Side-chain changes in a nanobody directed at a DUF6894 domain-containing protein

The target is a bacterial DUF6894 domain-containing protein, with the sequence: MPIFFIHSRRGGEIVRDVEGQELPGLEAAQAAATATVRELLADEIKHAKGPTLEAMIIADENGKELMTVRAKDILPEPLK

The starting nanobody, numbered sequentially along its chain, is: QVQLQESGGGLVQAGESLRLSCAASGGTFSINAMGWFRQAPGKEREFVASINWNGGSPYAMDFVKGRFTISRDNSKNTLYLQMNSLKPEDTAVYYCAASRLSGTVLAEEGYNYWGQGTQVTVSS

Structure prediction before any mutation:
């Protein structure tokens, strides 16, 4: 299975995923990133600390950026 | 099956504008993003811009930012690329593409459906 790296961006800074995940394809990586965004945003609402999650960046093992899941695109409009 | 048809290409002078159109038909219910790619002679196809199907998140690469605007009309299932201040380096075949993925999809492998391309030629 291909390996995907799912990095996060907060306050303009990128926190890199150094381990990666074996996933069957980019659809699975997008689903994993989306689920993680939802979980982290829910926790941030409860605790309201530090810079909020802005995006998750899905890259291949060579560092090529394949797609980005933005936190604002995951939130329902009333919760932005 | 989803089908994409580009139009609006042609020959223009540097500094002029063109608007590309891409009509989507077929089973478009599964499309969550659309984008434009371009391929100059002898070069690899490169990502230009994308937009979410809901129209809320346009994104364009820095080399066209401020000059190209991506938009869509869901009532007509049509994607647009407004290209202003055209330069000879913008000369390429422009491809419309559609993805089942939700997000900003930059890589070709994230796009499921492709048009046949439309030629844009910008003379100096």
């Amino acid at each position: 299975m291909p390996i995907f790296f799912i990095h996060s961006r907060r306050g303009g800074e990128i926190v890199r995923d150094v381990e990666g995940q074996e996933l069957p394809g980019l659809e699975a990586a997008q689903a994993a990133a989306t689920a993680t965004v939802r979980e982290l945003l829910a926790d941030e609402i409860k605790h309201a600390k530090g810079p909020t999650l802005e995006a998750m960046i899905i890259a291949d093992e060579n560092g090529k950026e394949l797609m980005t899941v933005r936190a604002k695109d995951i939130l329902p409009e009333p919760l932005k | 099956q989803v089908q994409l048809q580009e139009s609006g290409g042609g020959l223009v002078q540097a500094g002029e504008s063109l608007r590309l159109s891409c009509a989507a038909s077929g089973g478009t219910f599964s499309i969550n993003a659309m984008g434009w790619f371009r391929q100059a002679p002898g070069k690899e196809r490169e990502f230009v811009a994308s937009i979410n199907w809901n129209g809320g998140s346009p994104y364009a690469m820095d080399f066209v930012k401020g000059r190209f605007t991506i938009s869509r009309d869901n009532s007509k299932n049509t994607l647009y690329l407004q290209m202003n201040s055209l330069k000879p380096e913008d000369t390429a075949v422009y491809y419309c593409a559609a993805s089942r993925l939700s997000g900003t999809v930059l890589a070709e492998e994230g796009y499921n459906y492709w048009g046949q391309g439309t030629q844009v030629t910008v003379s100096s």

All structures and outcomes below are computed predictions that have not been verified by measurement.

1. Applied to the starting nanobody, T104→P and V105→E in CDR3 yield a much looser predicted binder. T104 forms a backbone hydrogen bond with target strand residue T68, and V105 grazes target L66 and M67; the variant has no reliable pose. Proline lacks an amide hydrogen and may disrupt strand pairing, although the glutamate could also be responsible.

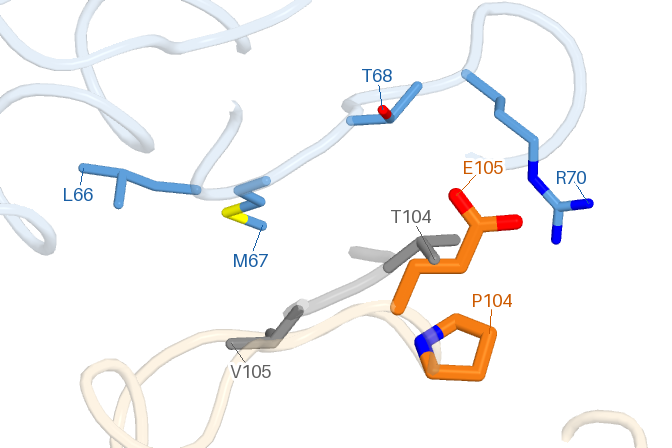
T104→P and V105→E beside target L66, M67, T68 and R70, with old side chains gray, new ones orange and target residues blue. The close-ups each come from a single predicted structure, whose polar contacts are dashed; only those that persist from model to model count as bonds in the text.

2. The variant with S57→R in CDR2 and L101→T in CDR3 is expected to bind far more weakly than the parent sequence, the best design so far. S57 hydrogen-bonds to target R70 and D73, while L101 rests against target L26, E27 and M67. Both sites are disturbed at once, and no dependable pose emerges.

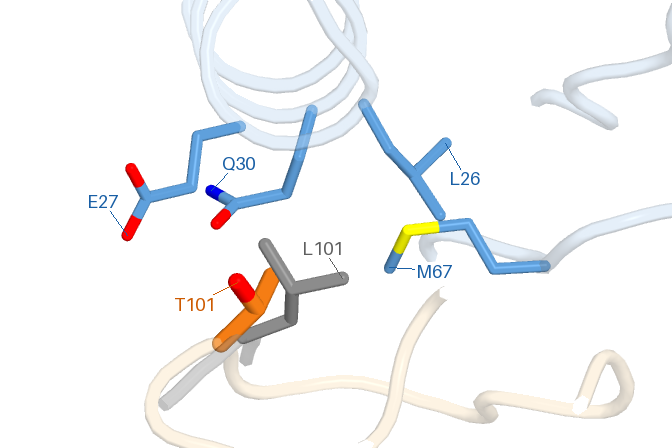
L101→T, laid onto the earlier pose, with target L26, E27, Q30 and M67.

3. G55→Y in CDR2 and T104→V: predicted binding improves, and both changes are carried forward. Y55 brushes target D73, where glycine had no lasting contact. V104 keeps the backbone bond to target T68 and adds packing against R70, plausibly because valine retains threonine's strand-friendly branching while being nonpolar. Binder P58 also gains a backbone hydrogen bond to target R70.

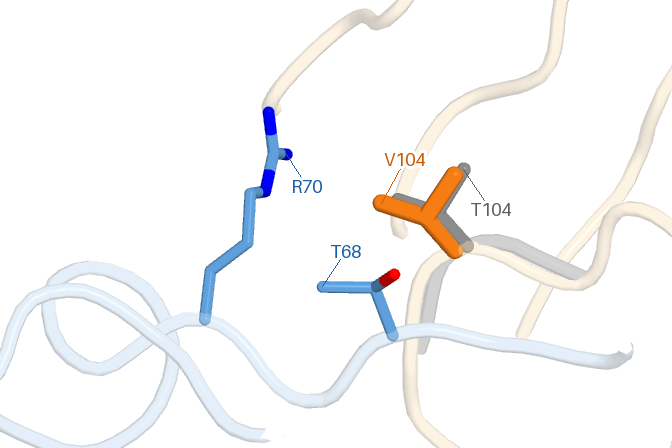
T104→V beside target T68 and R70.

4. L101→N and S102→G together give a far looser predicted binder, without a credible pose. Asparagine puts a polar amide where leucine meets target L26, E27 and M67. Glycine replaces a serine that only skims target Q30, M67 and V69, and may make the loop more flexible.

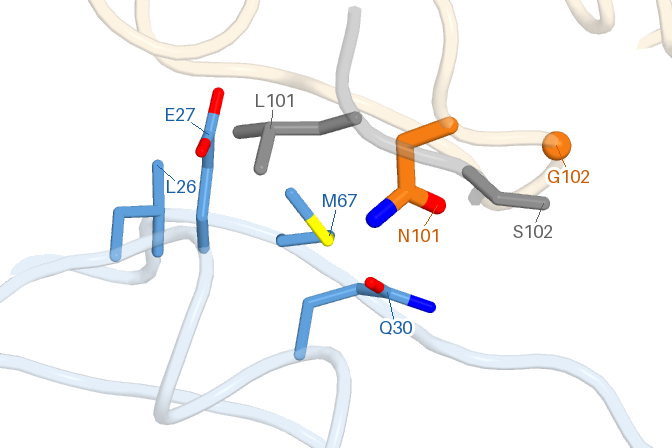
L101→N and S102→G near target L26, E27, Q30 and M67.

5. The L106→F variant is predicted to bind more strongly, and becomes the parent sequence. Both CDR3 residues form a backbone bond with target L66, but phenylalanine extends the packing from target E65 alone to L66 and M67 as well. Binder V105 also settles against target M67. The broad ring appears to cover this strand better.

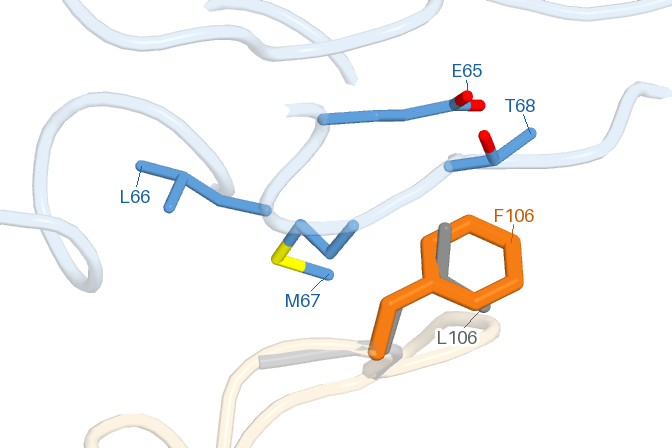
L106→F beside target E65, L66, M67 and T68.

6. S57→A: computed binding deteriorates relative to the parent sequence. Alanine preserves the backbone bond to target R70 but has no hydroxyl to offer the carboxylate of target D73. That lost hydrogen bond is the likely cost.

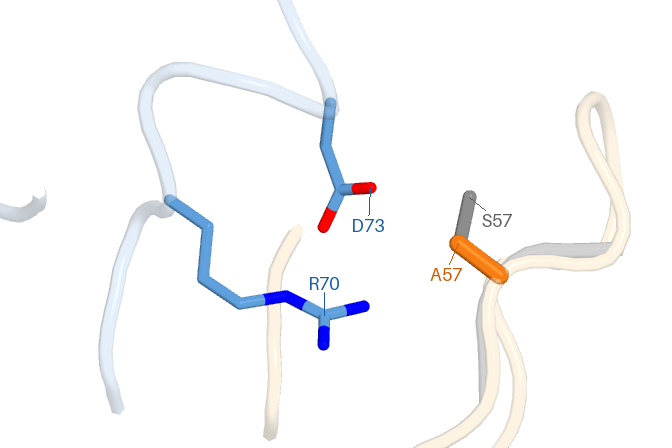
S57→A near target R70 and D73.

7. Introducing S57→L and F106→V yields a looser predicted binder. L57 keeps neither of serine's bonds to target R70 and D73, and the smaller V106 no longer reaches target M67. Binder P58 loses its bond to target R70, while binder E109 packs against target L66 but approaches the like-charged target D60. Either change could contribute.

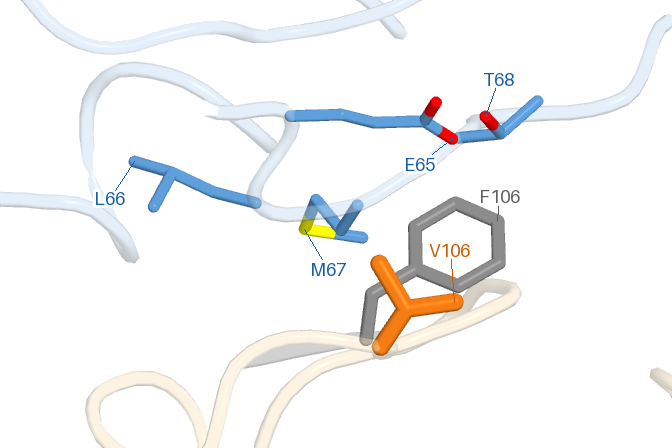
F106→V beside target E65, L66, M67 and T68.

8. The variant carrying Y59→N in CDR2 and F106→Y is predicted to bind more weakly than the parent sequence. N59 turns a marginal contact with target R70 into a hydrogen bond, and Y106 adds packing and a hydrogen bond to target T68. Binder P58, however, loses its bond to target R70. The new bonds may not repay that loss and the cost of shedding water.

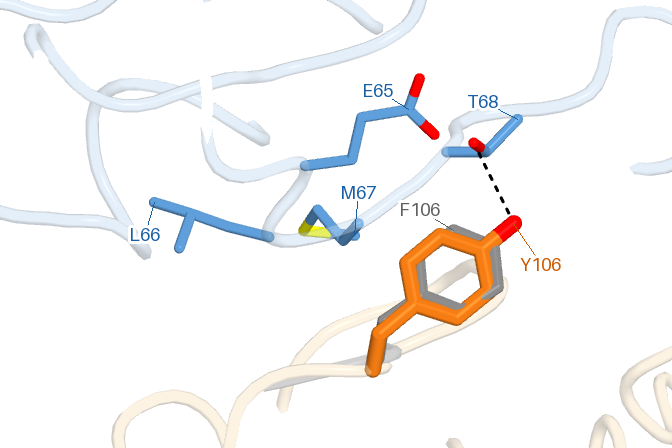
F106→Y beside target E65, L66, M67 and T68.

9. Y55→K and L101→I: modelled binding falls sharply. K55 packs against target D73, which tyrosine only brushed, and bonds to the backbone of target L75. I101 keeps leucine's partners and adds target Q30, but binder S102 loses its backbone bond to Q30. Isoleucine's branching may displace the loop, though the contacts hardly explain so large a decline.

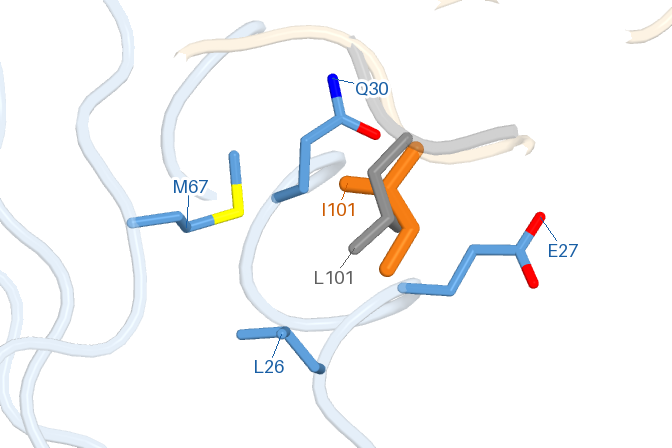
L101→I among target L26, E27, Q30 and M67.

10. S102→L and A107→I in CDR3 yield a tighter predicted binder, and both are retained. L102 keeps the backbone bond to target Q30 and reaches I74. I107 gives up a backbone bond to target L66 but packs against both L26 and L66. Binder N52 takes over from S57 in bonding to target D73, and binder E109 loses its salt bridge with target K64. Added hydrophobic contact seems to outweigh the polar losses.

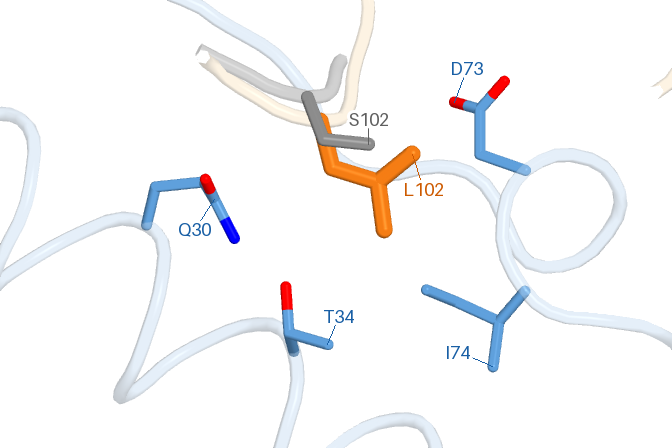
S102→L near target Q30, T34, D73 and I74.

11. The variant with the reversions Y55→G and F106→L is expected to bind more weakly. In the current parent sequence, Y55 lies against target D73, L75, P76, E77 and K80 and bonds to the L75 backbone; glycine retains none of this. L106 loses target M67, consistent with the preference for phenylalanine in design 5.

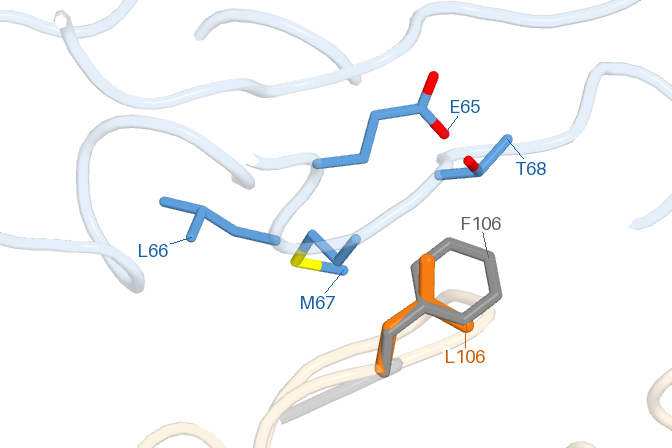
F106→L beside target E65, L66, M67 and T68.

12. G103→M in CDR3: predicted binding deteriorates markedly. Glycine sits in light contact with target M67, T68, V69 and D73, whereas methionine packs against Q30, V69 and I74. Binder V104 gains contact with target T68, but binder L101 and L102 lose target M67 and I74, respectively. The long side chain probably crowds its neighbours out of place.

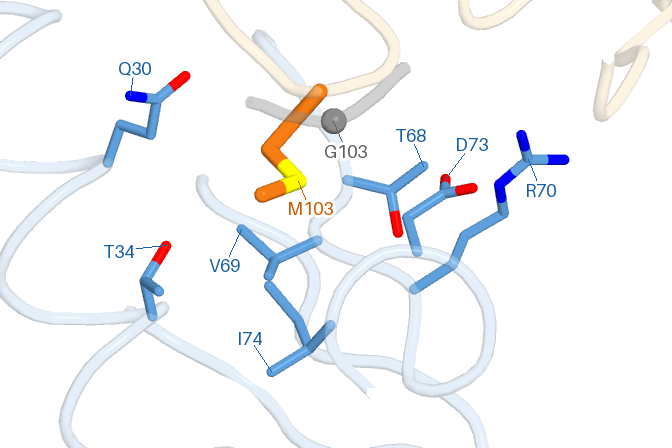
G103→M among target Q30, T34, T68, V69, R70, D73 and I74.

13. Applied together in CDR3, I107→T and G110→S give a much looser predicted binder. The smaller, more polar T107 holds target L66 but loses L26, while position 110 only grazes target L26 with either residue. Reduced hydrophobic packing is a plausible cause, though an effect of serine on the loop is not excluded.

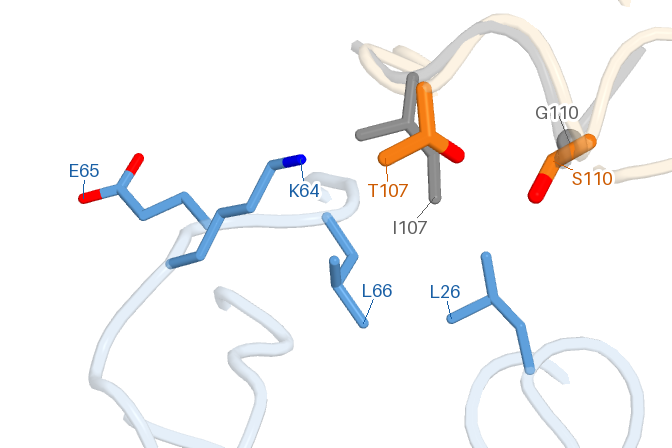
I107→T and G110→S near target L26, K64, E65 and L66.

14. The variant with R100→Q and L101→E in CDR3 is predicted to bind far more weakly. Position 100 has no stable contact before or after, whereas E101 loses leucine's packing against target L26, E27 and M67. The pose shifts, and binder L102 loses its bond to target Q30. A carboxylate probably suits neither the nonpolar patch nor the acidic E27.

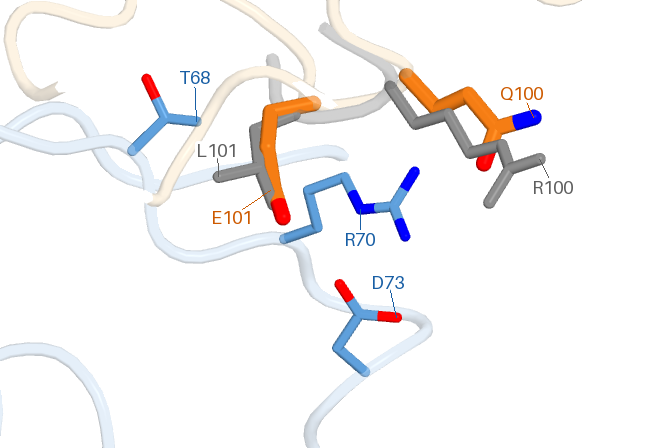
R100→Q and L101→E, with the old binder laid onto the new pose, and target T68, R70 and D73.

15. L101→N alone: computed binding drops steeply, and no reliable pose remains. This change, paired with another in design 4, is therefore sufficient on its own. Asparagine is close to leucine in size, suggesting that the site formed by target L26, E27 and M67 needs a nonpolar surface.

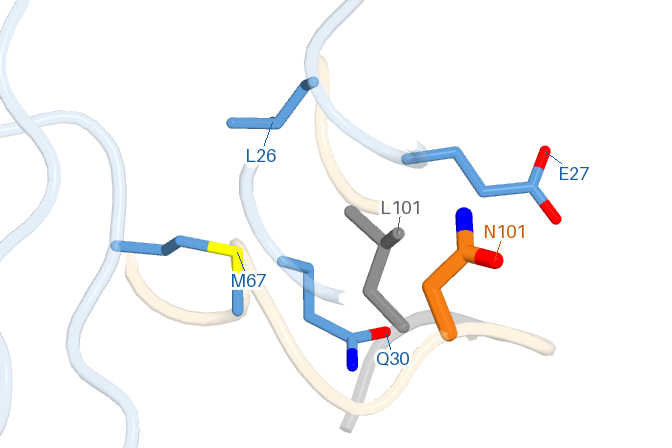
L101→N, laid onto the earlier pose, with target L26, E27, Q30 and M67.

16. P58→R in CDR2 and L102→I yield a far looser predicted binder. R58 keeps the backbone bond to target R70, but binder S57 trades its own for a bond to target D73. I102 still bonds to target Q30, yet packs against Q30 and D73 instead of I74. Losing that nonpolar partner, or proline's rigidity, may be responsible.

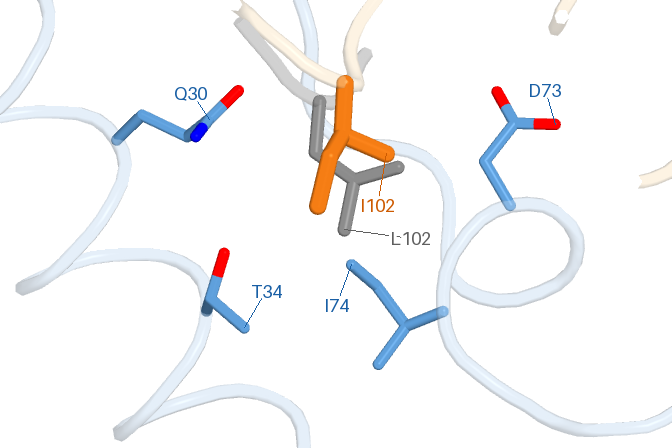
L102→I near target Q30, T34, D73 and I74.

17. The L101→Y variant is expected to bind much more weakly than the parent sequence. Leucine's fit against target L26, E27 and M67 gives way to no convincing pose. The ring may be too bulky, implying that this site selects for shape as well as hydrophobicity.

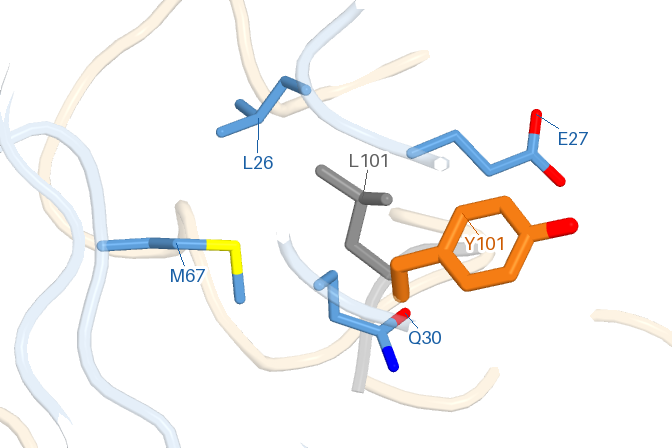
L101→Y, laid onto the earlier pose, with target L26, E27, Q30 and M67.

18. S57→D and L102→F: predicted binding declines greatly. D57 keeps serine's backbone bond to target R70 and its packing against K72, and adds a salt bridge with K80. F102 still bonds to target Q30 but packs there instead of against I74. As in design 16, losing I74 accompanies the decline, though the second change prevents firm attribution.

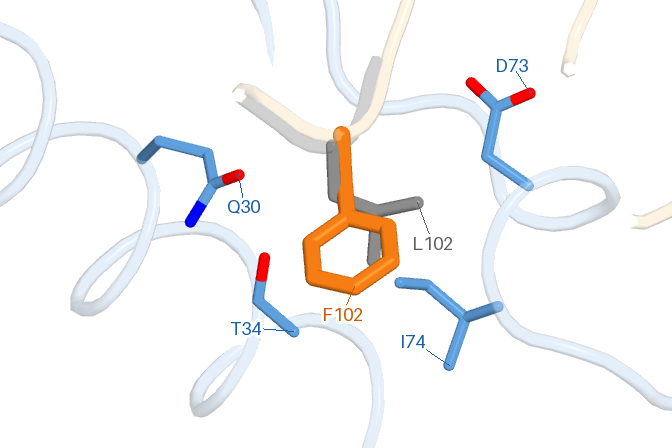
L102→F near target Q30, T34, D73 and I74.

The best design overall is design 10, which carries G55→Y, S102→L, T104→V, L106→F and A107→I. It has a confidently modelled interface and is predicted to bind far better than the starting nanobody. Its sequence is: QVQLQESGGGLVQAGESLRLSCAASGGTFSINAMGWFRQAPGKEREFVASINWNYGSPYAMDFVKGRFTISRDNSKNTLYLQMNSLKPEDTAVYYCAASRLLGVVFIEEGYNYWGQGTQVTVSS

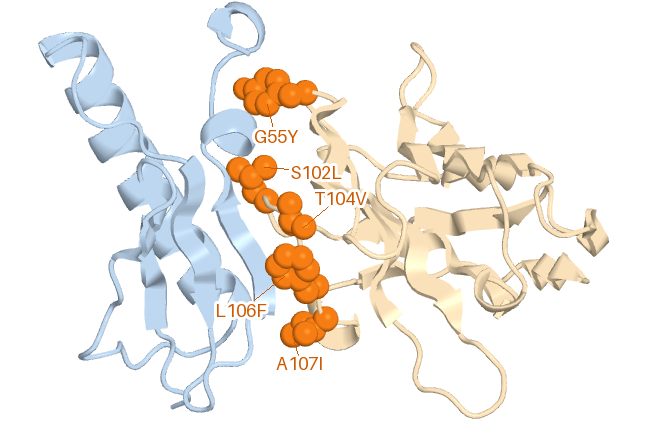
The final complex, with the target pale blue, the binder pale orange and side chains that differ from the start as orange spheres.

The predictions favor a CDR3 that pairs with the target strand at L66 and T68 and surrounds it with well-fitted nonpolar side chains. On the binder, leucine at 101 meets target L26, E27 and M67, and every design replacing it fares far worse. Leucine at 102 reaches target I74, glycine at 103 leaves room, and valines at 104 and 105 meet target R70 and M67. Phenylalanine at 106 covers target E65 to M67, and isoleucine at 107 spans target L26 and L66.

In CDR2, the predictions favor N52 bonded to target D73, tyrosine at 55 against the target surface from D73 to K80, and S57 and P58 with backbone bonds to target R70. They disfavor polar or aromatic residues at 101 and bulk at 103 and, less certainly, proline at 104 and branching or rings at 102 that miss target I74. An extra hydrogen bond or salt bridge does not appear to compensate for disturbing these contacts.